Engineer: The target is an SMI1/KNR4 family protein from Oscillospiraceae.

Target sequence: MSLFGDIDLTKLFDHDSEYGKSYVFGELTDEMIARAEQTLGYKMPASYIELLKVQNGGMISDEFDESWLTTIYGIGPTADTYNSLEERFENWKEEWEYPDIGIPFGETQSAGHDMYYMDFRSADENGEPRIVRIDNEMDNEVYFVADNLVEFIKLIIANQEIEEKCLD

Starting minibinder: FAELMEEVWREVLAAAEAAGLSEGNIARTYERYLRYVRNLRRRFQRDTEHAKEYRAREGLTKEDHQRGIIASAKAELLRFVNHLASQQ

Structure prediction before any mutation:
Amino acid sequence: MSLFGDIDLTKLFDHDSEYGKSYVFGELTDEMIARAEQTLGYKMPASYIELLKVQNGGMISDEFDESWLTTIYGIGPTADTYNSLEERFENWKEEWEYPDIGIPFGETQSAGHDMYYMDFRSADENGEPRIVRIDNEMDNEVYFVADNLVEFIKLIIANQEIEEKCLD
Amino acid sequence: FAELMEEVWREVLAAAEAAGLSEGNIARTYERYLRYVRNLRRRFQRDTEHAKEYRAREGLTKEDHQRGIIASAKAELLRFVNHLASQQ
Repeated sequence: MSLFGDIDLTKLFDHDSEYGKSYVFGELTDEMIARAEQTLGYKMPASYIELLKVQNGGMISDEFDESWLTTIYGIGPTADTYNSLEERFENWKEEWEYPDIGIPFGETQSAGHDMYYMDFRSADENGEPRIVRIDNEMDNEVYFVADNLVEFIKLIIANQEIEEKCLD
Repeated sequence: FAELMEEVWREVLAAAEAAGLSEGNIARTYERYLRYVRNLRRRFQRDTEHAKEYRAREGLTKEDHQRGIIASAKAELLRFVNHLASQQ
């Protein structure tokens, strides 16, 4: 039984954009997962693995353009693959000084001025972290978005302004 | 906004041509640029309370704040140009 229930995750992603293909990677393997866990220092949540096995990264469909999320990172064939989770993790941490509190899985309409993170400071007993938005413009303030990735995806599909709560 | 983004495209296109990008790769770059135009226009139309608070705290005008965000988008487009050039 899927963690996402009846949600058709293939419809979450854009399939028309040529540059969007640079975010899409091949079949996710156990070796790729293990490498990404070693690189980032976080265990990949079961929900994220399930999502990436449907499609290993990609830009979000225009039909959800009222949501803030524009891209979900996938795991590339190597740790330095352009636009892969591992490559972008290093870039956001080193170039933008985003805090190392979890997995920066989601780009937004901000052009890098905020990011969606899996916040491992609050992972549940199953290893499912809460989803937060980190606002780099506001001194990396952390905003609660959802209890887990599954609930986050439901918010995106609802295609409405997402209510947030400042954790600081 | 439109004028600032047109300037971004002129600079990004110049960089793409200097890097020797194919016509196809210039088209891919333009597609990404258009997505930024759409996304940033929507962001600036929303003008959230958090954005207003940030500007007030930092002593920024709305125009200066927008220019900073647009500069970040330009940097990402140039990063994409360099990536495409490395693949040719």

Analyst: All structures and binding effects here are computed rather than measured, and may be mistaken.

Engineer: Should binder Glu53 to Gly, with Arg79 to Pro, go into affinity maturation?

Analyst: No; predicted binding falls sharply. Originally, Glu53 only grazes target Met138, while Arg79 rests against target Tyr82 and Arg88 and pairs with Glu87. The mutant has no reliable pose. Proline may disrupt helix 4 and glycine loosen helix 3, but their effects cannot be separated.

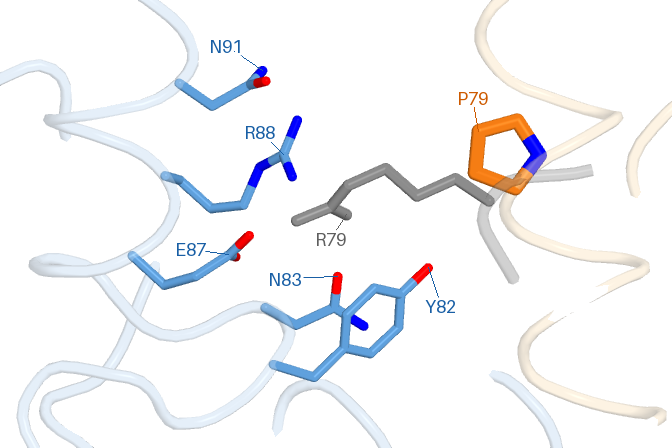
Arg79 to Pro near target Tyr82, Glu87 and Arg88, with the old side chain gray, the new orange and target residues blue. The close-ups each come from a single predicted structure, whose polar contacts are dashed; some don't hold up in repeat predictions, and the text doesn't count them.

Engineer: Do Arg35 to Leu and Leu40 to Phe, in binder helix 2, leave affinity intact?

Analyst: No, predicted affinity drops. Arg35 lies against target Tyr19 and Met59 and forms a salt bridge with Asp62, which leucine cannot make. With no dependable pose for the mutant, either replacement could be responsible.

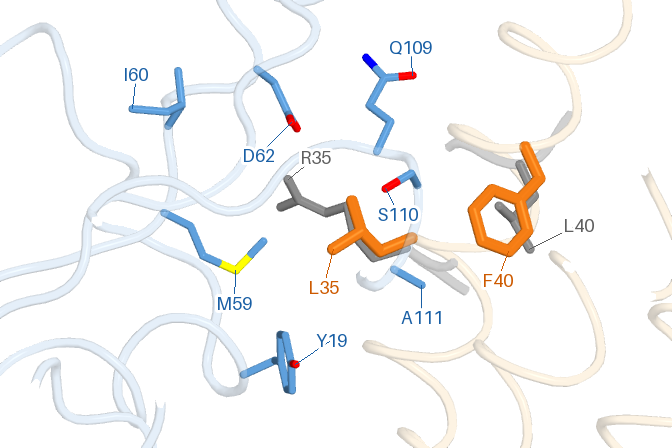
Arg35 to Leu and Leu40 to Phe near target Met59, Asp62 and Gln109.

Engineer: Would you expect Leu40 to Val alone to destabilise the complex?

Analyst: Yes, severe destabilisation is predicted, and the mutant cannot be placed confidently. Leu40 only brushes target Gln109 and Ala111, so contacts do not explain it. Valine's poorer fit in helices might contribute.

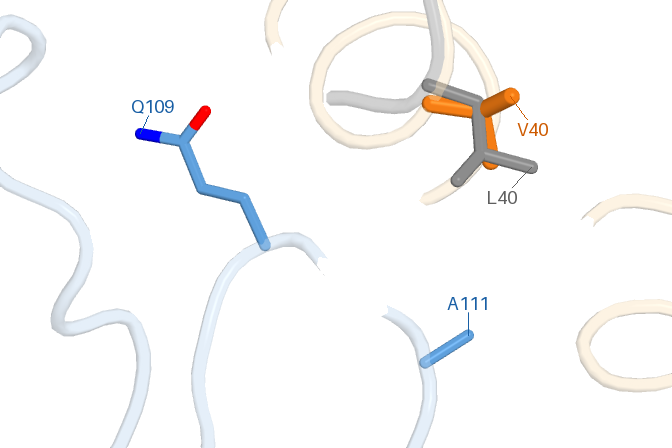
Leu40 to Val beside target Gln109 and Ala111.

Engineer: Is Glu31 to Trp with Arg35 to His a gain or a loss?

Analyst: A predicted loss, so the start remains the working design. Glu31, in helix 2, hydrogen-bonds to target Ser17 and the backbone of Glu18 and Tyr19. Tryptophan probably cannot reproduce that network, but the new pose is uncertain and His35 may also matter.

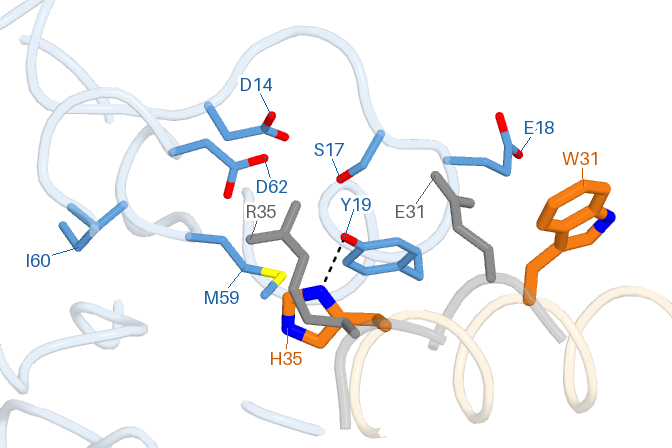
Glu31 to Trp and Arg35 to His near target Ser17, Glu18, Tyr19 and Asp62.

Engineer: Should Arg35 to Trp go forward?

Analyst: Yes; predicted binding improves greatly, and this becomes the working design. Trp35 gives up arginine's contacts with target Asp62 and Tyr19 and lies against Met59 and Thr70. A broad ring seems to cover this partly nonpolar patch better, even though binder Glu31 and Asn39 lose some packing.

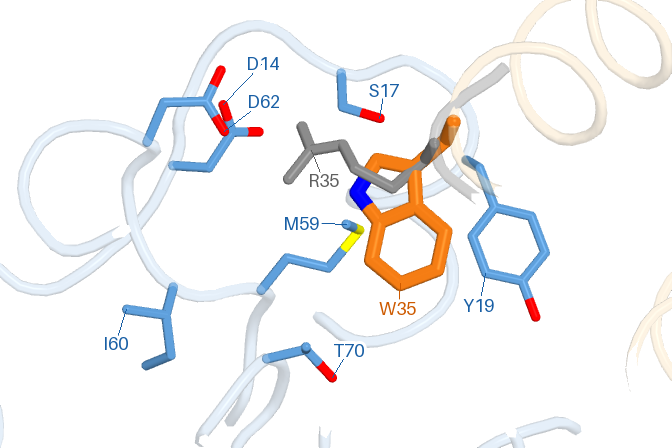
Arg35 to Trp among target Tyr19, Met59, Asp62 and Thr70.

Engineer: Does affinity survive Trp35 to Ser with Glu76 to Gln?

Analyst: No, it is predicted to drop steeply. Ser35 keeps no stable hold on the target. In helix 4, neutral Gln76 loses glutamate's salt bridge to target Arg88. Both losses plausibly contribute.

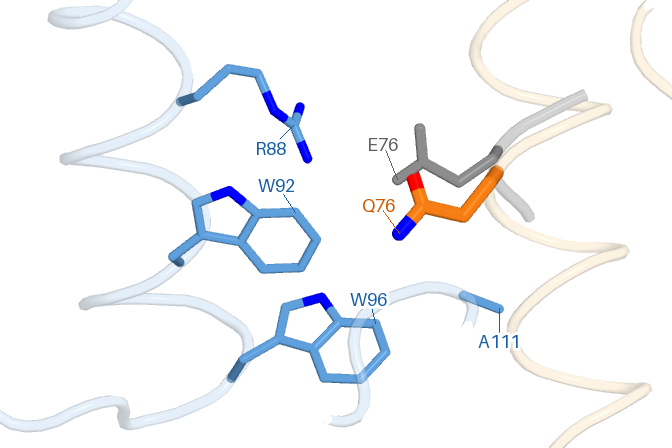
Glu76 to Gln near target Arg88, Trp92 and Trp96.

Engineer: Would Asn39 to Ile, in helix 2, destabilise the complex?

Analyst: No, modelled stability stays about the same. Asparagine skims target Thr70 and Gln109, while isoleucine sits more firmly against Gln109, apparently to little benefit. Asn39 stays.

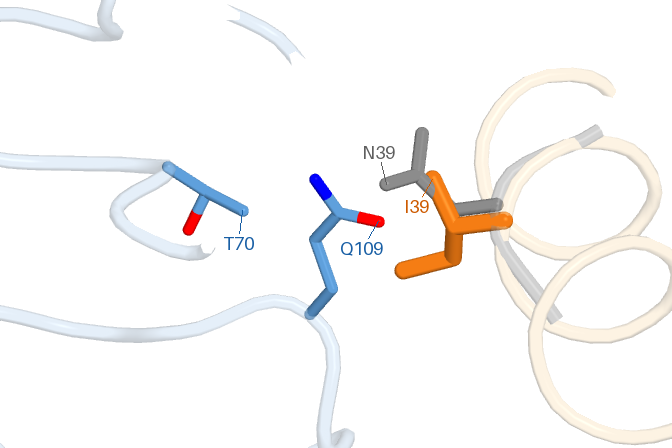
Asn39 to Ile beside target Thr70 and Gln109.

Engineer: Is Arg32 to Trp with Ile69 to Ala a gain or a loss?

Analyst: A wash in the predictions, so neither is kept. In helix 2, Trp32 extends arginine's contact with target Tyr19 to Tyr23 and Met59. In helix 4, Ala69 largely loses isoleucine's contact with target His113. The effects may cancel, or both may be small.

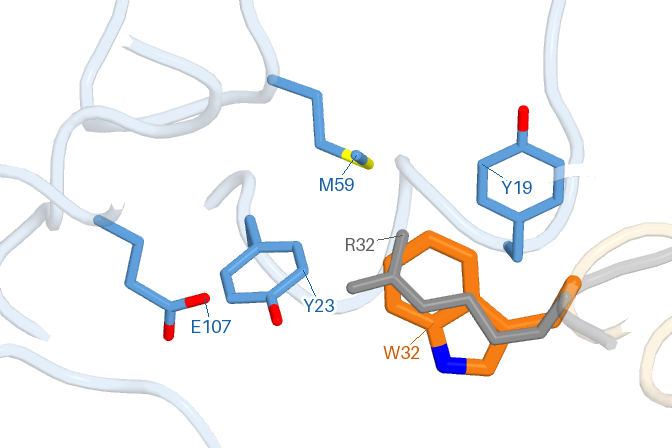
Arg32 to Trp near target Tyr19, Tyr23 and Met59.

Engineer: Does Arg32 to Leu belong in affinity maturation?

Analyst: It is optional; predicted binding is essentially unaffected, and the working design stands. Either side chain leans on target Tyr19, suggesting that this position needs no positive charge.

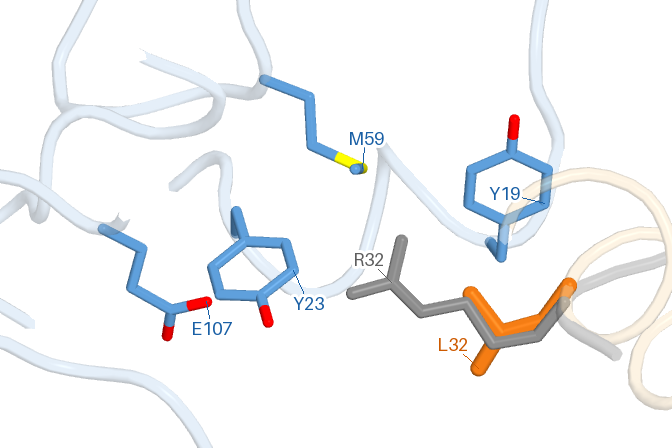
Arg32 to Leu near target Tyr19, Tyr23 and Met59.

Engineer: Do Arg43 to Leu in helix 2 and His50 to Arg in helix 3 leave affinity unchanged?

Analyst: No, predicted affinity increases, and both join the working design. Leu43 keeps contact with target Trp68, a suitable nonpolar partner, but gives up Ser110 and the Glu137 salt bridge. Arg50 turns histidine's glancing contact with target Tyr143 into packing and a hydrogen bond, despite the nearby positive charge of target Arg133. Neither replacement can take sole credit.

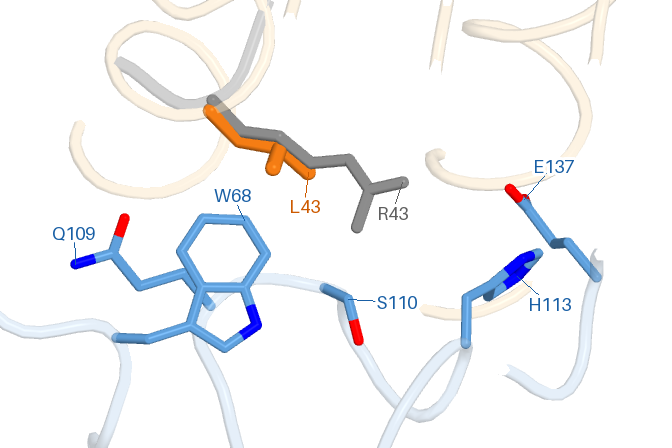
Arg43 to Leu near target Trp68, Ser110 and Glu137.

Engineer: Would you expect Arg42 to Lys, in helix 2, to weaken the complex?

Analyst: No, computed stability is similar. Lysine loses the packing and backbone hydrogen bond with target Asp65 but preserves salt bridges to Asp65 and Glu66. Charge seems to be what this acidic loop needs. Arg42 is retained.

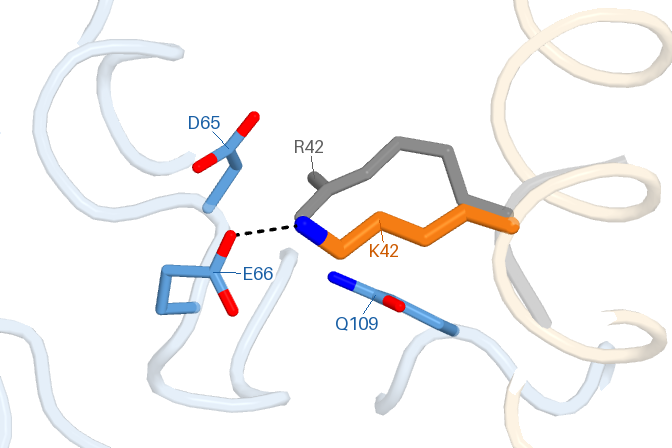
Arg42 to Lys beside target Asp65 and Glu66.

Engineer: Does binding gain or lose from Arg32 to Leu with Ser72 to Val?

Analyst: It loses heavily in the predictions. Leu32 still touches target Tyr19 and is neutral alone in the earlier design, which points to Val72 in helix 4. Valine sits against target Trp96 and His113 but lacks serine's hydrogen bond to His113. Binder Glu31 also loses some contacts.

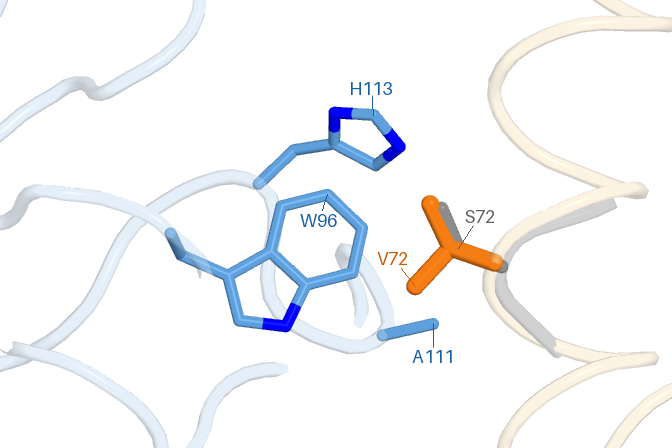
Ser72 to Val near target Trp96 and His113.

Engineer: Should Arg32 to Ala with Gly68 to Ile be carried forward?

Analyst: Yes; the pair is predicted to boost binding and enters the working design. Ala32 still meets target Tyr19, which binder Trp35 now reaches too. Ile68, like glycine, hardly contacts target His113. It might steady helix 4, but the contacts do not settle which replacement helps.

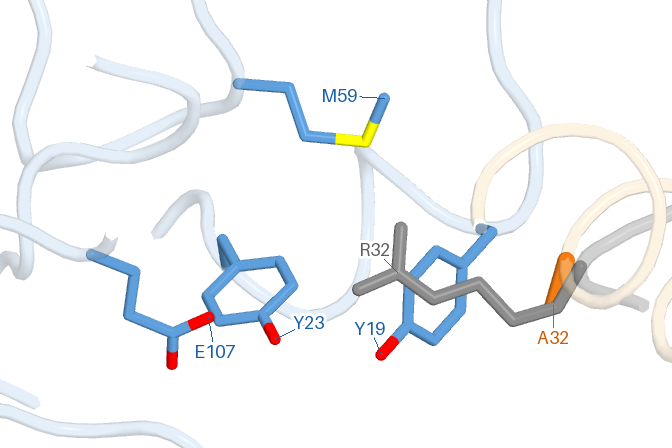
Arg32 to Ala near target Tyr19, Tyr23 and Met59.

Engineer: Do Arg38 to Asp and Ile69 to Arg leave affinity intact?

Analyst: Yes, predicted affinity holds, though neither is adopted. In helix 2, Asp38 loses only a marginal contact with target Asp62. Arg69 maintains packing against target His113 and adds a salt bridge to Glu137, without a net gain for the pair.

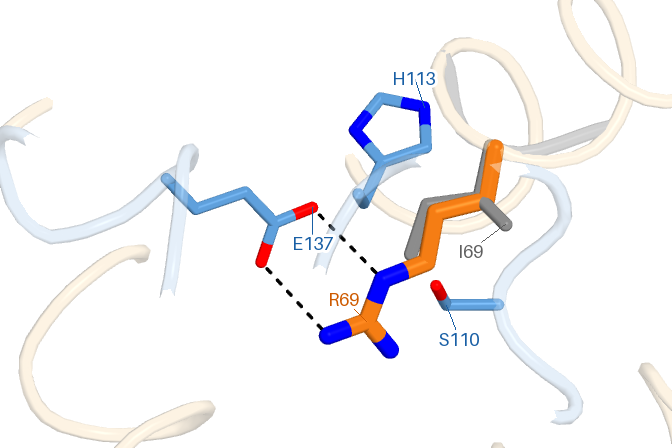
Ile69 to Arg near target His113 and Glu137.

Engineer: Would Arg46 to Ser in helix 2, with His65 to Arg in helix 4, destabilise the complex?

Analyst: Yes, that is the prediction. Arg46 lies against target Trp68 and hydrogen-bonds to Gln109 and the Glu66 backbone; the shorter serine keeps none of this. Arg65 also loses histidine's hydrogen bond to target Glu137, despite its complementary charge. Either loss could matter.

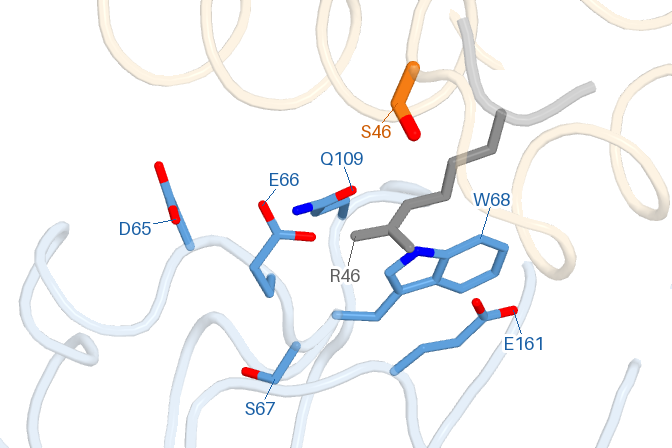
Arg46 to Ser near target Glu66, Trp68 and Gln109.

Engineer: Is Ala73 to Asp with Arg79 to Trp, both in helix 4, a gain or a loss?

Analyst: A large predicted loss. Trp79 keeps contact with target Tyr82 but forfeits the Asn83 hydrogen bond and Glu87 salt bridge. Whereas Ala73 brushes target Ala111, Asp73 hydrogen-bonds to target His113, possibly at the cost of burying a charge. The share due to each is unclear.

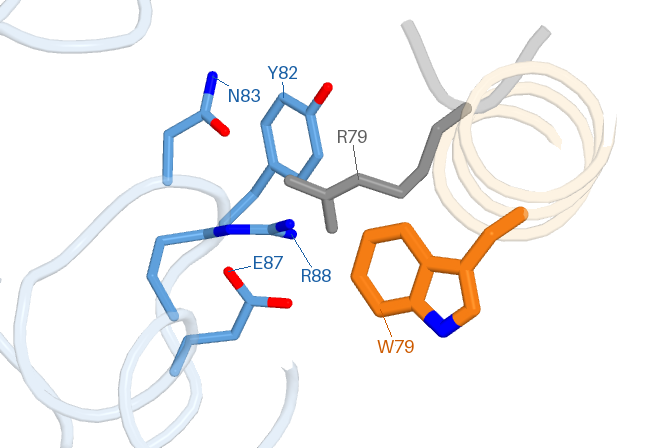
Arg79 to Trp near target Tyr82, Asn83 and Glu87.

Engineer: Which design ranks best overall?

Analyst: The one carrying Arg32 to Ala, Arg35 to Trp, Arg43 to Leu, His50 to Arg and Gly68 to Ile. Its interface is confidently modelled, and its predicted binding is far better than the start's.

Its sequence: FAELMEEVWREVLAAAEAAGLSEGNIARTYEAYLWYVRNLRRLFQRDTERAKEYRAREGLTKEDHQRIIIASAKAELLRFVNHLASQQ

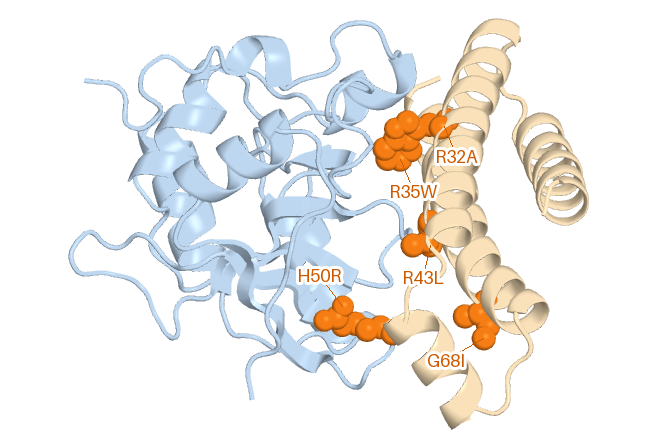
The final complex, with the target pale blue, the binder pale orange and side chains differing from the start as orange spheres.

Engineer: What does this target want from a binder?

Analyst: The predictions most clearly favor tryptophan at binder position 35, against target Tyr19, Met59 and Thr70. They also favor Leu43 with Arg50, meeting target Trp68 and Tyr143 respectively, and Ala32 with Ile68, though only as pairs. Binder position 42 accepts arginine or lysine beside the target's acidic loop, and positions 32 and 39 appear tolerant.

On the less direct evidence of paired replacements, they favor keeping the binder's polar anchors: Glu31 at the target backbone around Tyr19, Arg46 at target Glu66 and Gln109, His65 at target Glu137, Ser72 at target His113, and Glu76 and Arg79 opposite target Arg88 and Glu87. They argue against valine at binder position 40 and probably 72, helix-breaking residues, and trading those polar anchors for hydrophobic bulk.